The target is a putative cytoplasmic protein from Hyphomicrobiales.

Target sequence: MNAISVPDTLVYIMVSVSAVDSDMREAEMLRIGNIVKTLPVFENYDPDRLVEAAKACRDILQADEGMETVLQIAGQLPAHLHSTAYALATEIAAADRNVSAEEVRLLQLLRQHLKLDRLTSVALETAARARHQIA

Starting minibinder sequence: MAKNFEDLSKEEKKEVRKKIREEAKKFKGGIEEGKKLLEKLLKSMNVKASPFMFTLLLLFFFIVSFN

Predicted complex (target, then binder):
Amino acid sequence: MNAISVPDTLVYIMVSVSAVDSDMREAEMLRIGNIVKTLPVFENYDPDRLVEAAKACRDILQADEGMETVLQIAGQLPAHLHSTAYALATEIAAADRNVSAEEVRLLQLLRQHLKLDRLTSVALETAARARHQIA
Amino acid sequence: MAKNFEDLSKEEKKEVRKKIREEAKKFKGGIEEGKKLLEKLLKSMNVKASPFMFTLLLLFFFIVSFN
Repeated sequence: MNAISVPDTLVYIMVSVSAVDSDMREAEMLRIGNIVKTLPVFENYDPDRLVEAAKACRDILQADEGMETVLQIAGQLPAHLHSTAYALATEIAAADRNVSAEEVRLLQLLRQHLKLDRLTSVALETAARARHQIA
Repeated sequence: MAKNFEDLSKEEKKEVRKKIREEAKKFKGGIEEGKKLLEKLLKSMNVKASPFMFTLLLLFFFIVSFN
């Protein structure tokens, strides 16, 4: 069984945030799509692979302790991408400006597994909120 | 009569996504028009999808679209 690639792992994280308390909302779906279309970590990522990765993530999440499995996978990312992973997660959580208690808890667990310091995690959360302010 | 997308073979899934990609590349419309088009495409291929799979196929459609 092959190791889970960096882009697939980032998809797992985004899908997990979008699905933690319900099915993926439209705003979250659109945000994931824009991220995959534009960010360097997804350069040359096959869109067909996105569908398969999201399905695999959902299957993992439906198993007992599935969220912990996803969190452990996230922690295996190369260290230089841990801030990237958290930034993406906060972007998805902020997509419709309704951050649920379940999403807040998931973000807390994620930053623990990614070993992000408080200053970094707060900066990333603040940036995501700033980008999605309304006029 | 319609088969669930999740039950299709790997090759059948690939053909469905190919058709979706072809239509998405020429699509110019909003999200609601895209949803309706995707529904029609799946119906024309005698394929149905769970709400989750439909959302993923719509995400795929969005990513490959020309917006």

All structures and binding effects described here are computed, and none has been measured.

Round 1, mutation A49G. Predicted affinity: down. Binder A49 sits in a loop, where glycine removes a methyl group and frees the backbone. Neither version docks reliably, so contacts cannot explain the loss. The starting sequence remains the working design.

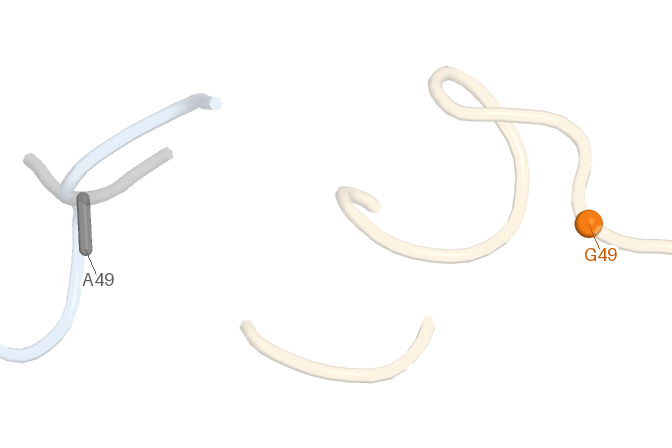
A49G, with the old binder laid onto the new pose, the old side chain gray and the new orange; target residues, blue in close-ups, are too distant to draw. In every panel, a dashed line is a polar contact in that particular model; the text follows the consensus of the predictions, so the two can differ.

Round 2. There is reason to expect that R21A+K35E+L58P weakens binding. The mutations fall in binder helices 1, 2 and 3, respectively. Lost positive charge or a helix-breaking proline could be responsible, but the docking is still uncertain and the effects cannot be separated. None is kept.

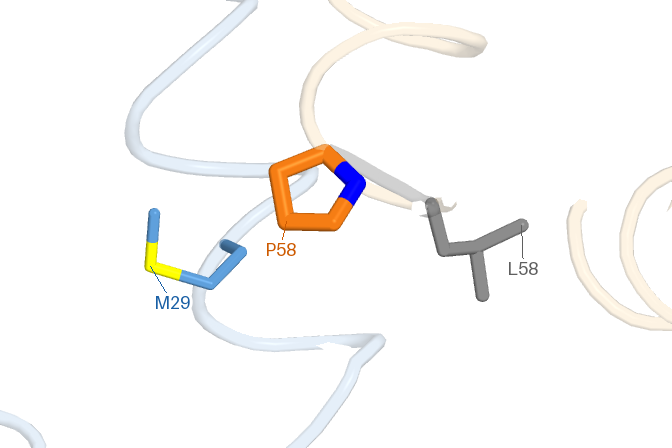
L58P, shown with target M29.

Round 3. The R21V variant is predicted to associate less readily than the working design. Binder helix 1 trades a long, charged side chain for a short, branched one that generally suits helices less well. With no dependable placement for either version, the cause stays open. R21 is retained.

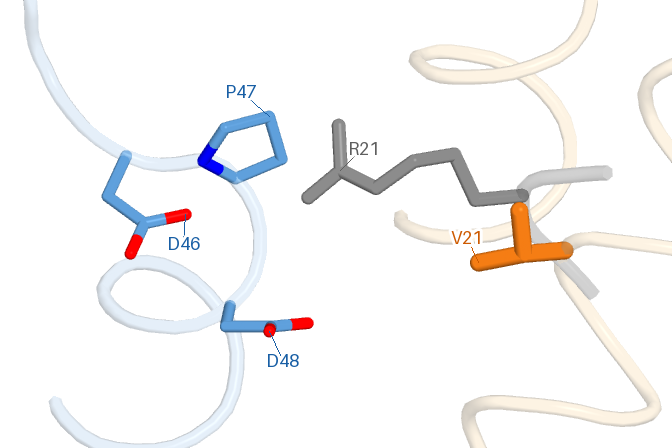
R21V, shown with target D46, P47 and D48.

Round 4. The model suggests that E6D leaves affinity far higher than before. The binder now settles into a well-defined position on the target. Yet its loop residue D6, a methylene shorter with the same charge, only grazes target K55, which hardly explains so large a gain. E6D enters the working design.

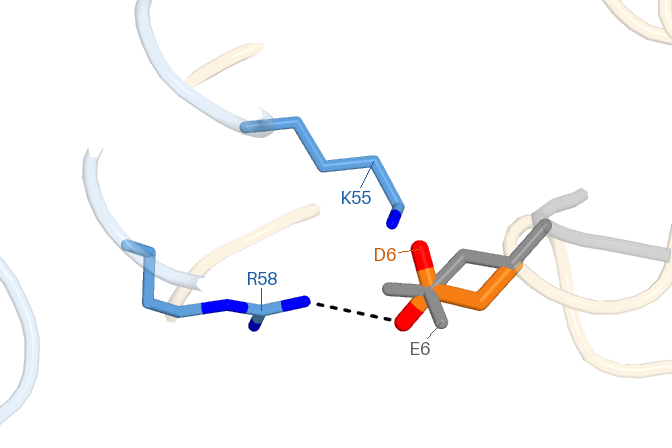
E6D, shown with target K55 and R58.

Round 5. Predicted affinity after R17P stands far below that of the working design. R17, in binder helix 1, rests against target D48 and V51 and forms salt bridges with D48 and E52. Proline removes the charge and probably distorts the helix, and the variant no longer docks reliably. It is dropped.

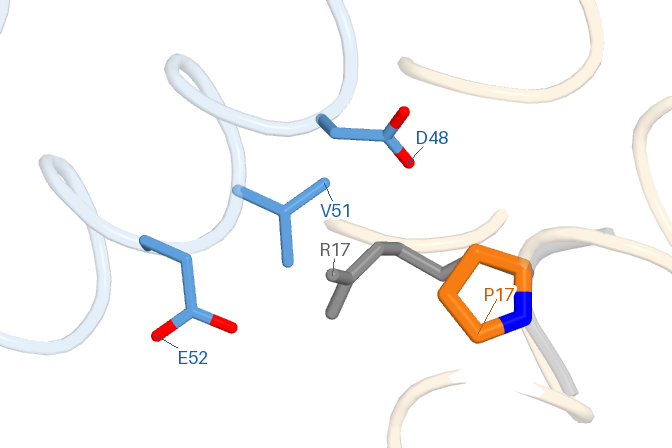
R17P laid onto the earlier design's pose, with target D48, V51 and E52.

Round 6. Relative to the working design, F62Y strengthens the modelled association. In binder helix 3, F62 only brushes target K37, whereas Y62 lies against target L30, G33 and N34 and hydrogen-bonds to N34. The added hydroxyl plausibly anchors the ring on this partly polar surface. Binder I31 loses its packing against target L30, but F62Y is carried forward.

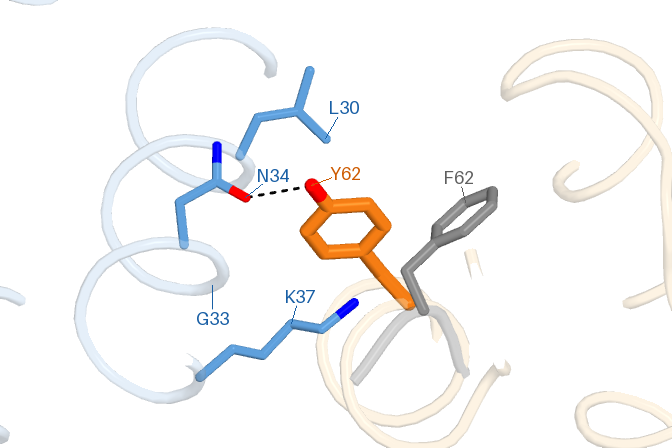
F62Y, shown with target L30, G33, N34 and K37.

Round 7, mutation I31V. Predicted affinity: sharply down. I31, in binder helix 2, skims target E26, M29 and L30, while the smaller valine actually sits more snugly against E26 and L30. These contacts do not account for the loss. I31 stays.

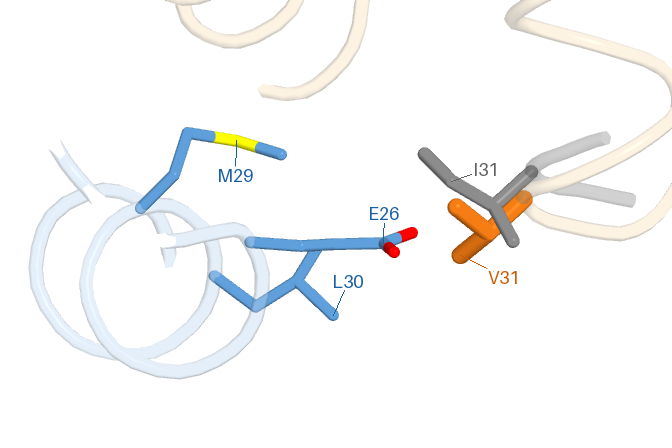
I31V, shown with target E26, M29 and L30.

Round 8. R17E+L56Y+L58N is expected to make binding much weaker. Binder R17 pairs with target D48 and E52, which would likely repel glutamate. In helix 3, L56 meets target A54 and K55, where tyrosine may be too bulky, and binder L58 covers target M29, a poor partner for polar asparagine. The docking becomes uncertain, with no single mutation identifiable as the cause. All are discarded.

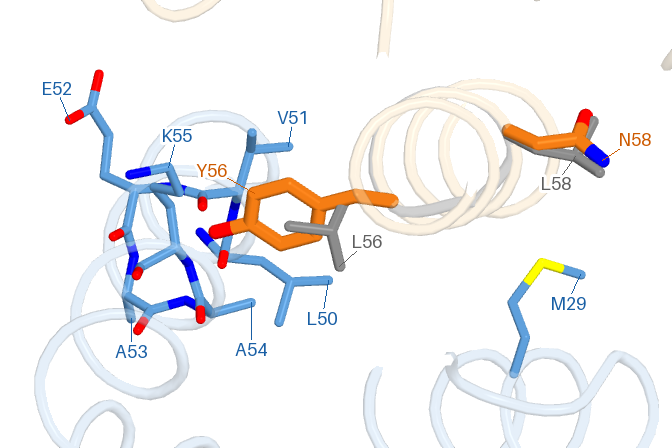
L56Y+L58N laid onto the earlier design's pose, with target M29, L50, V51, A54 and K55 among those drawn.

Round 9. The I31T+P51K+F52D variant is computed to associate far less readily than the working design. Binder I31 lightly touches target E26, M29 and L30. In helix 3, P51 grazes target D23 and F52 leans on target R58. Making all three binder positions polar leaves no reliable complex, even though aspartate could in principle pair with arginine. The set is dropped.

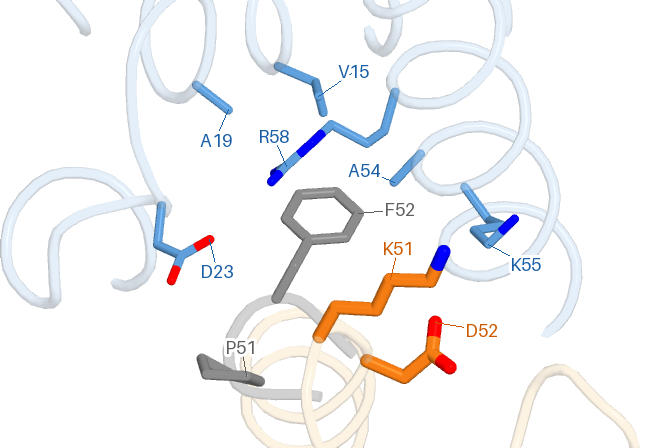
P51K+F52D laid onto the earlier design's pose, with target V15, A19, D23, A54, K55 and R58.

Round 10. The model puts affinity after I63Y much lower than before. I63, in binder helix 3, nestles among target G33, V36, K37 and P47. The variant has no trustworthy placement, perhaps because this mostly nonpolar site cannot accommodate a large ring with a hydroxyl. I63 is retained.

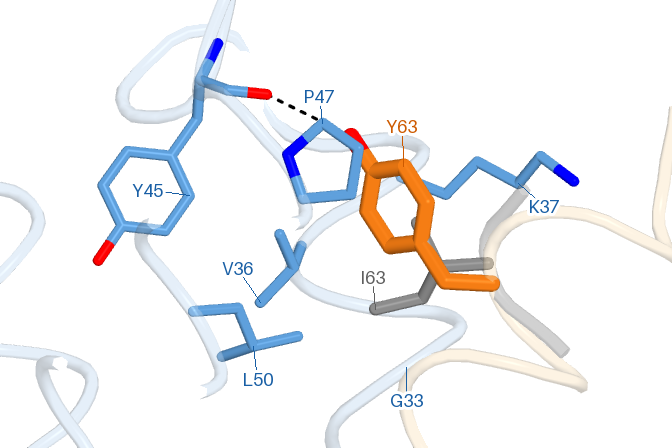
I63Y, shown with target G33, V36, K37, Y45, P47 and L50.

Round 11. Computed affinity after T55I+Y62F+V64L falls far below that of the working design. Along binder helix 3, T55 contacts target M24 and M29, Y62 hydrogen-bonds to target N34, and V64 meets target P47. Reversing the round 6 gain probably contributes, and the larger side chains at 55 and 64 may crowd the interface. The variant cannot be placed with confidence and is set aside.

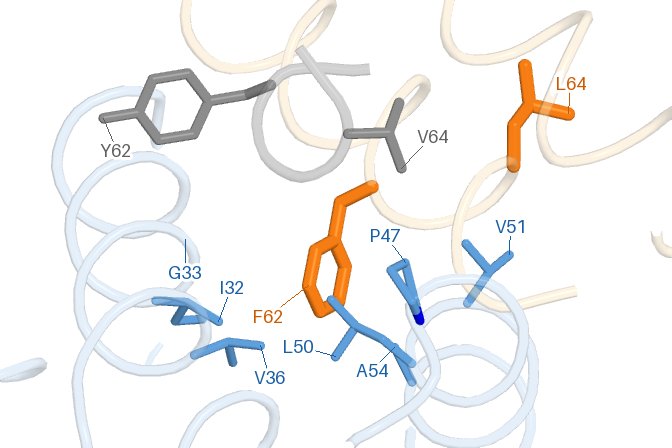
Y62F+V64L laid onto the earlier design's pose, with target I32, G33, V36, P47, L50, V51 and A54.

Round 12. Against the working design, E32R+F52L+L59G greatly weakens the predicted association. E32, in binder helix 2, lies near the like-charged target E26, so arginine might relieve repulsion. However, F52L removes the ring against target R58, and L59G strips away the helix 3 side chain lying on target M29, I32 and L50. Reliable docking is lost, masking any benefit from E32R. Nothing is kept.

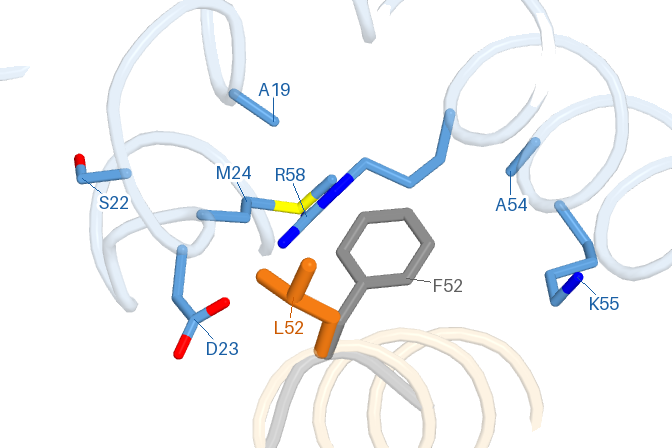
F52L laid onto the earlier design's pose, with target A19, S22, D23, M24, A54, K55 and R58.

Round 13, mutation R17Y. Predicted affinity: about level. The binder gives up its salt bridges from this position to target D48 and E52, but tyrosine lies against D48 and V51 and hydrogen-bonds to E52. The exchange appears roughly even, suggesting that positive charge is dispensable here. The working design keeps R17.

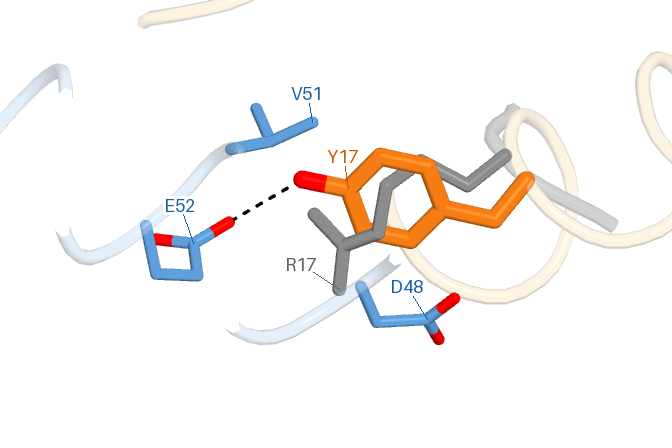
R17Y, shown with target D48, V51 and E52.

Round 14. There is reason to expect much weaker binding with F52K. The binder's ring against target R58 becomes a flexible, positive side chain near target K55 and R58, and no dependable complex emerges. Repulsion may contribute, but loss of aromatic packing would also fit the aspartate and leucine variants of rounds 9 and 12. F52 stays.

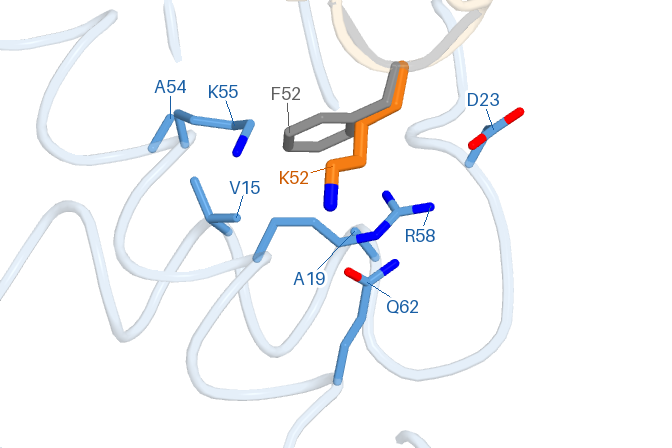
F52K laid onto the earlier design's pose, with target V15, A19, D23, A54, K55, R58 and Q62.

Round 15. The N67Y variant is predicted to bind less readily than the working design. N67, in the binder's terminal loop, makes only glancing contact with target K37, while Y67 forms a backbone hydrogen bond to it. That apparent gain leaves the decline unexplained. N67 is retained.

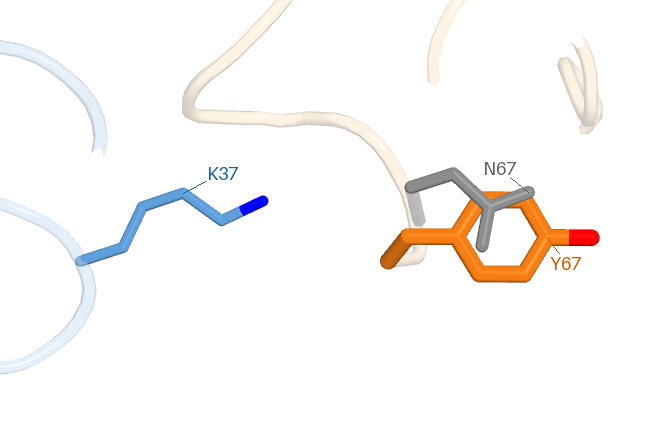
N67Y, shown with target K37.

Round 16. The model suggests that L58F lowers affinity. Both binder side chains press against target M29, so the ring gains no new partner. Leucine may simply fit the space better, though the contacts do not distinguish them. L58 stays.

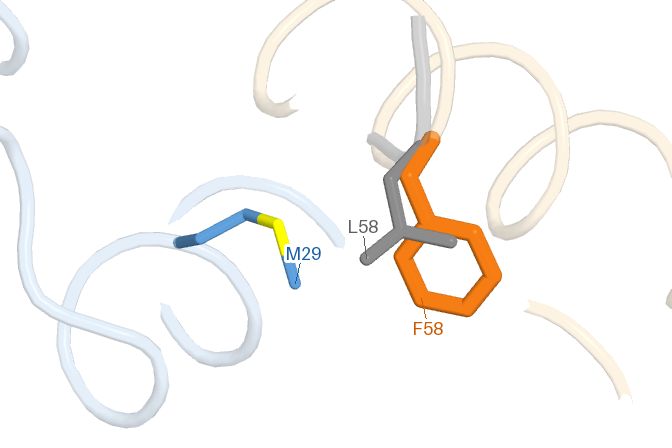
L58F, shown with target M29.

Round 17. Predicted affinity after I31S stands below that of the working design. Serine loses the light contacts with target E26, M29 and L30, and the salt bridge from binder K35 to target E26 also disappears. Isoleucine may help position helix 2, although that does not explain why valine costs more than serine. I31S is dropped.

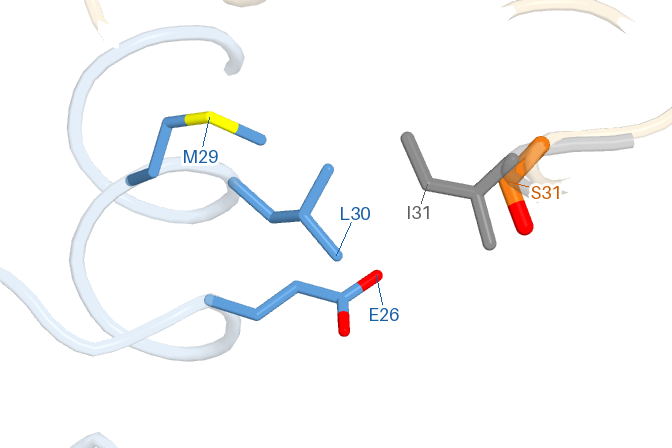
I31S, shown with target E26, M29 and L30.

Round 18. Relative to the working design, M53Y+T55V+L56I weakens the computed association. In binder helix 3, position 53 still meets target K55 and position 55 still meets target M24 and M29, while position 56 shifts from target A54 and K55 to V51 and A54. Binder I31 and F52 gain packing against target L30 and A54, respectively. The contacts reveal no clear culprit, and the set is discarded.

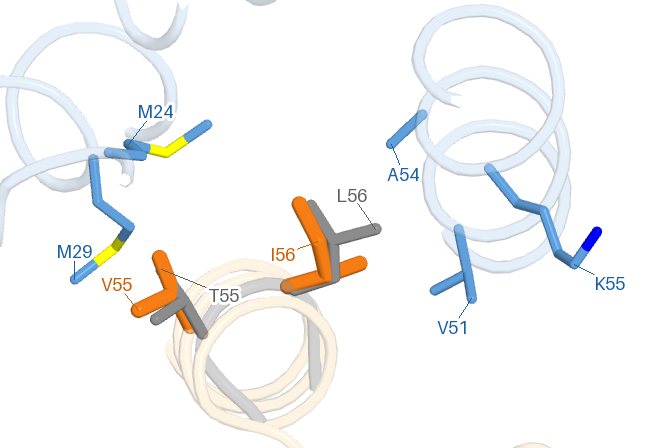
T55V+L56I, shown with target M24, M29, V51, A54 and K55.

Round 19, mutations R17Y+F60L+V64S. Predicted affinity: up. Binder Y17 replaces the arginine's salt bridges with packing against target D48, V51 and E52 and a hydrogen bond to E52. In helix 3, L60 keeps target P47 and V51 but releases D48, S64 loosens the contact with target P47, and I63 loses target V36. R17Y alone is about neutral, so the gain likely involves the smaller side chains at 60 or 64, possibly in concert with Y17. All three are kept.

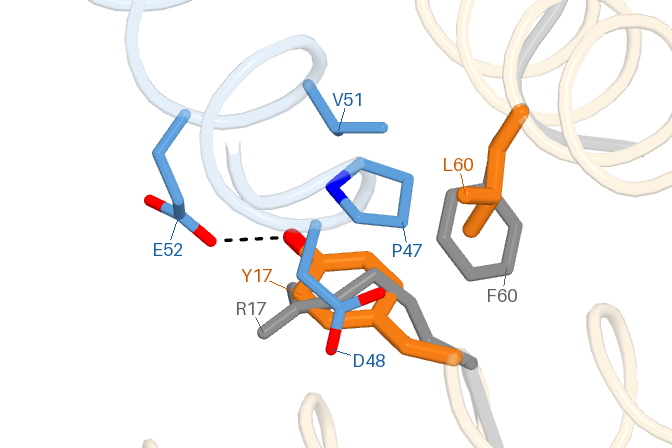
R17Y+F60L, shown with target P47, D48, V51 and E52.

The best design overall carries E6D+R17Y+F60L+F62Y+V64S. It has a confidently modelled interface and is predicted to bind far better than the start.

Final sequence: MAKNFDDLSKEEKKEVYKKIREEAKKFKGGIEEGKKLLEKLLKSMNVKASPFMFTLLLLLFYISSFN

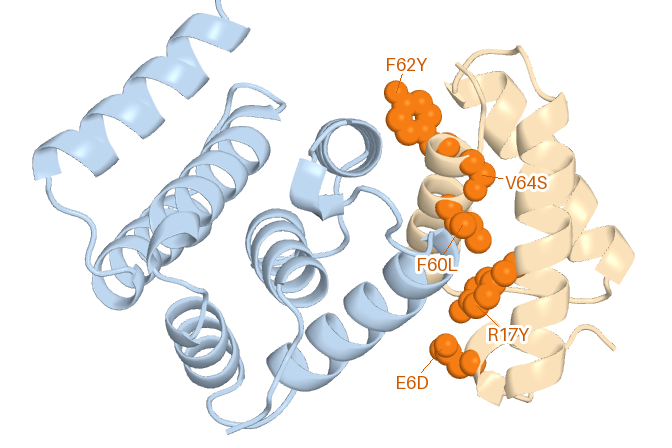
The final complex, with the target pale blue, the binder pale orange and the side chains that differ from the start as orange spheres.

The predictions favor a binder that lays a largely hydrophobic helix 3 across the target's helices. At its center are aliphatic side chains: L56 against target A54 and K55, L58 against target M29, L59 against target M29, I32 and L50, and I63 against target G33, K37, P47 and L50. Aromatic residues flank them, with F52 on target K55 and R58 and Y62 hydrogen-bonding to target N34. Single mutations support the choices at binder positions 52, 58, 62 and 63, whereas M53, T55, L56, L59, L60 and S64 are tested only in combinations.

Around that helix, the predictions favor partners for the target's acidic residues. Binder position 17 accepts arginine or tyrosine beside target D48 and E52, and in the final complex binder R21 and K35 form salt bridges with target D48 and E26, respectively. Isoleucine is preferred at binder position 31 and aspartate over glutamate at 6, for reasons the contacts leave unclear.

The changes to avoid in the binder are proline in the helices, loss of the ring at 52, smaller residues at 31, and the aromatic replacements tried at 58, 63 and 67. Added contact alone is a poor guide here, since several variants touch the target more closely yet are predicted to bind less well.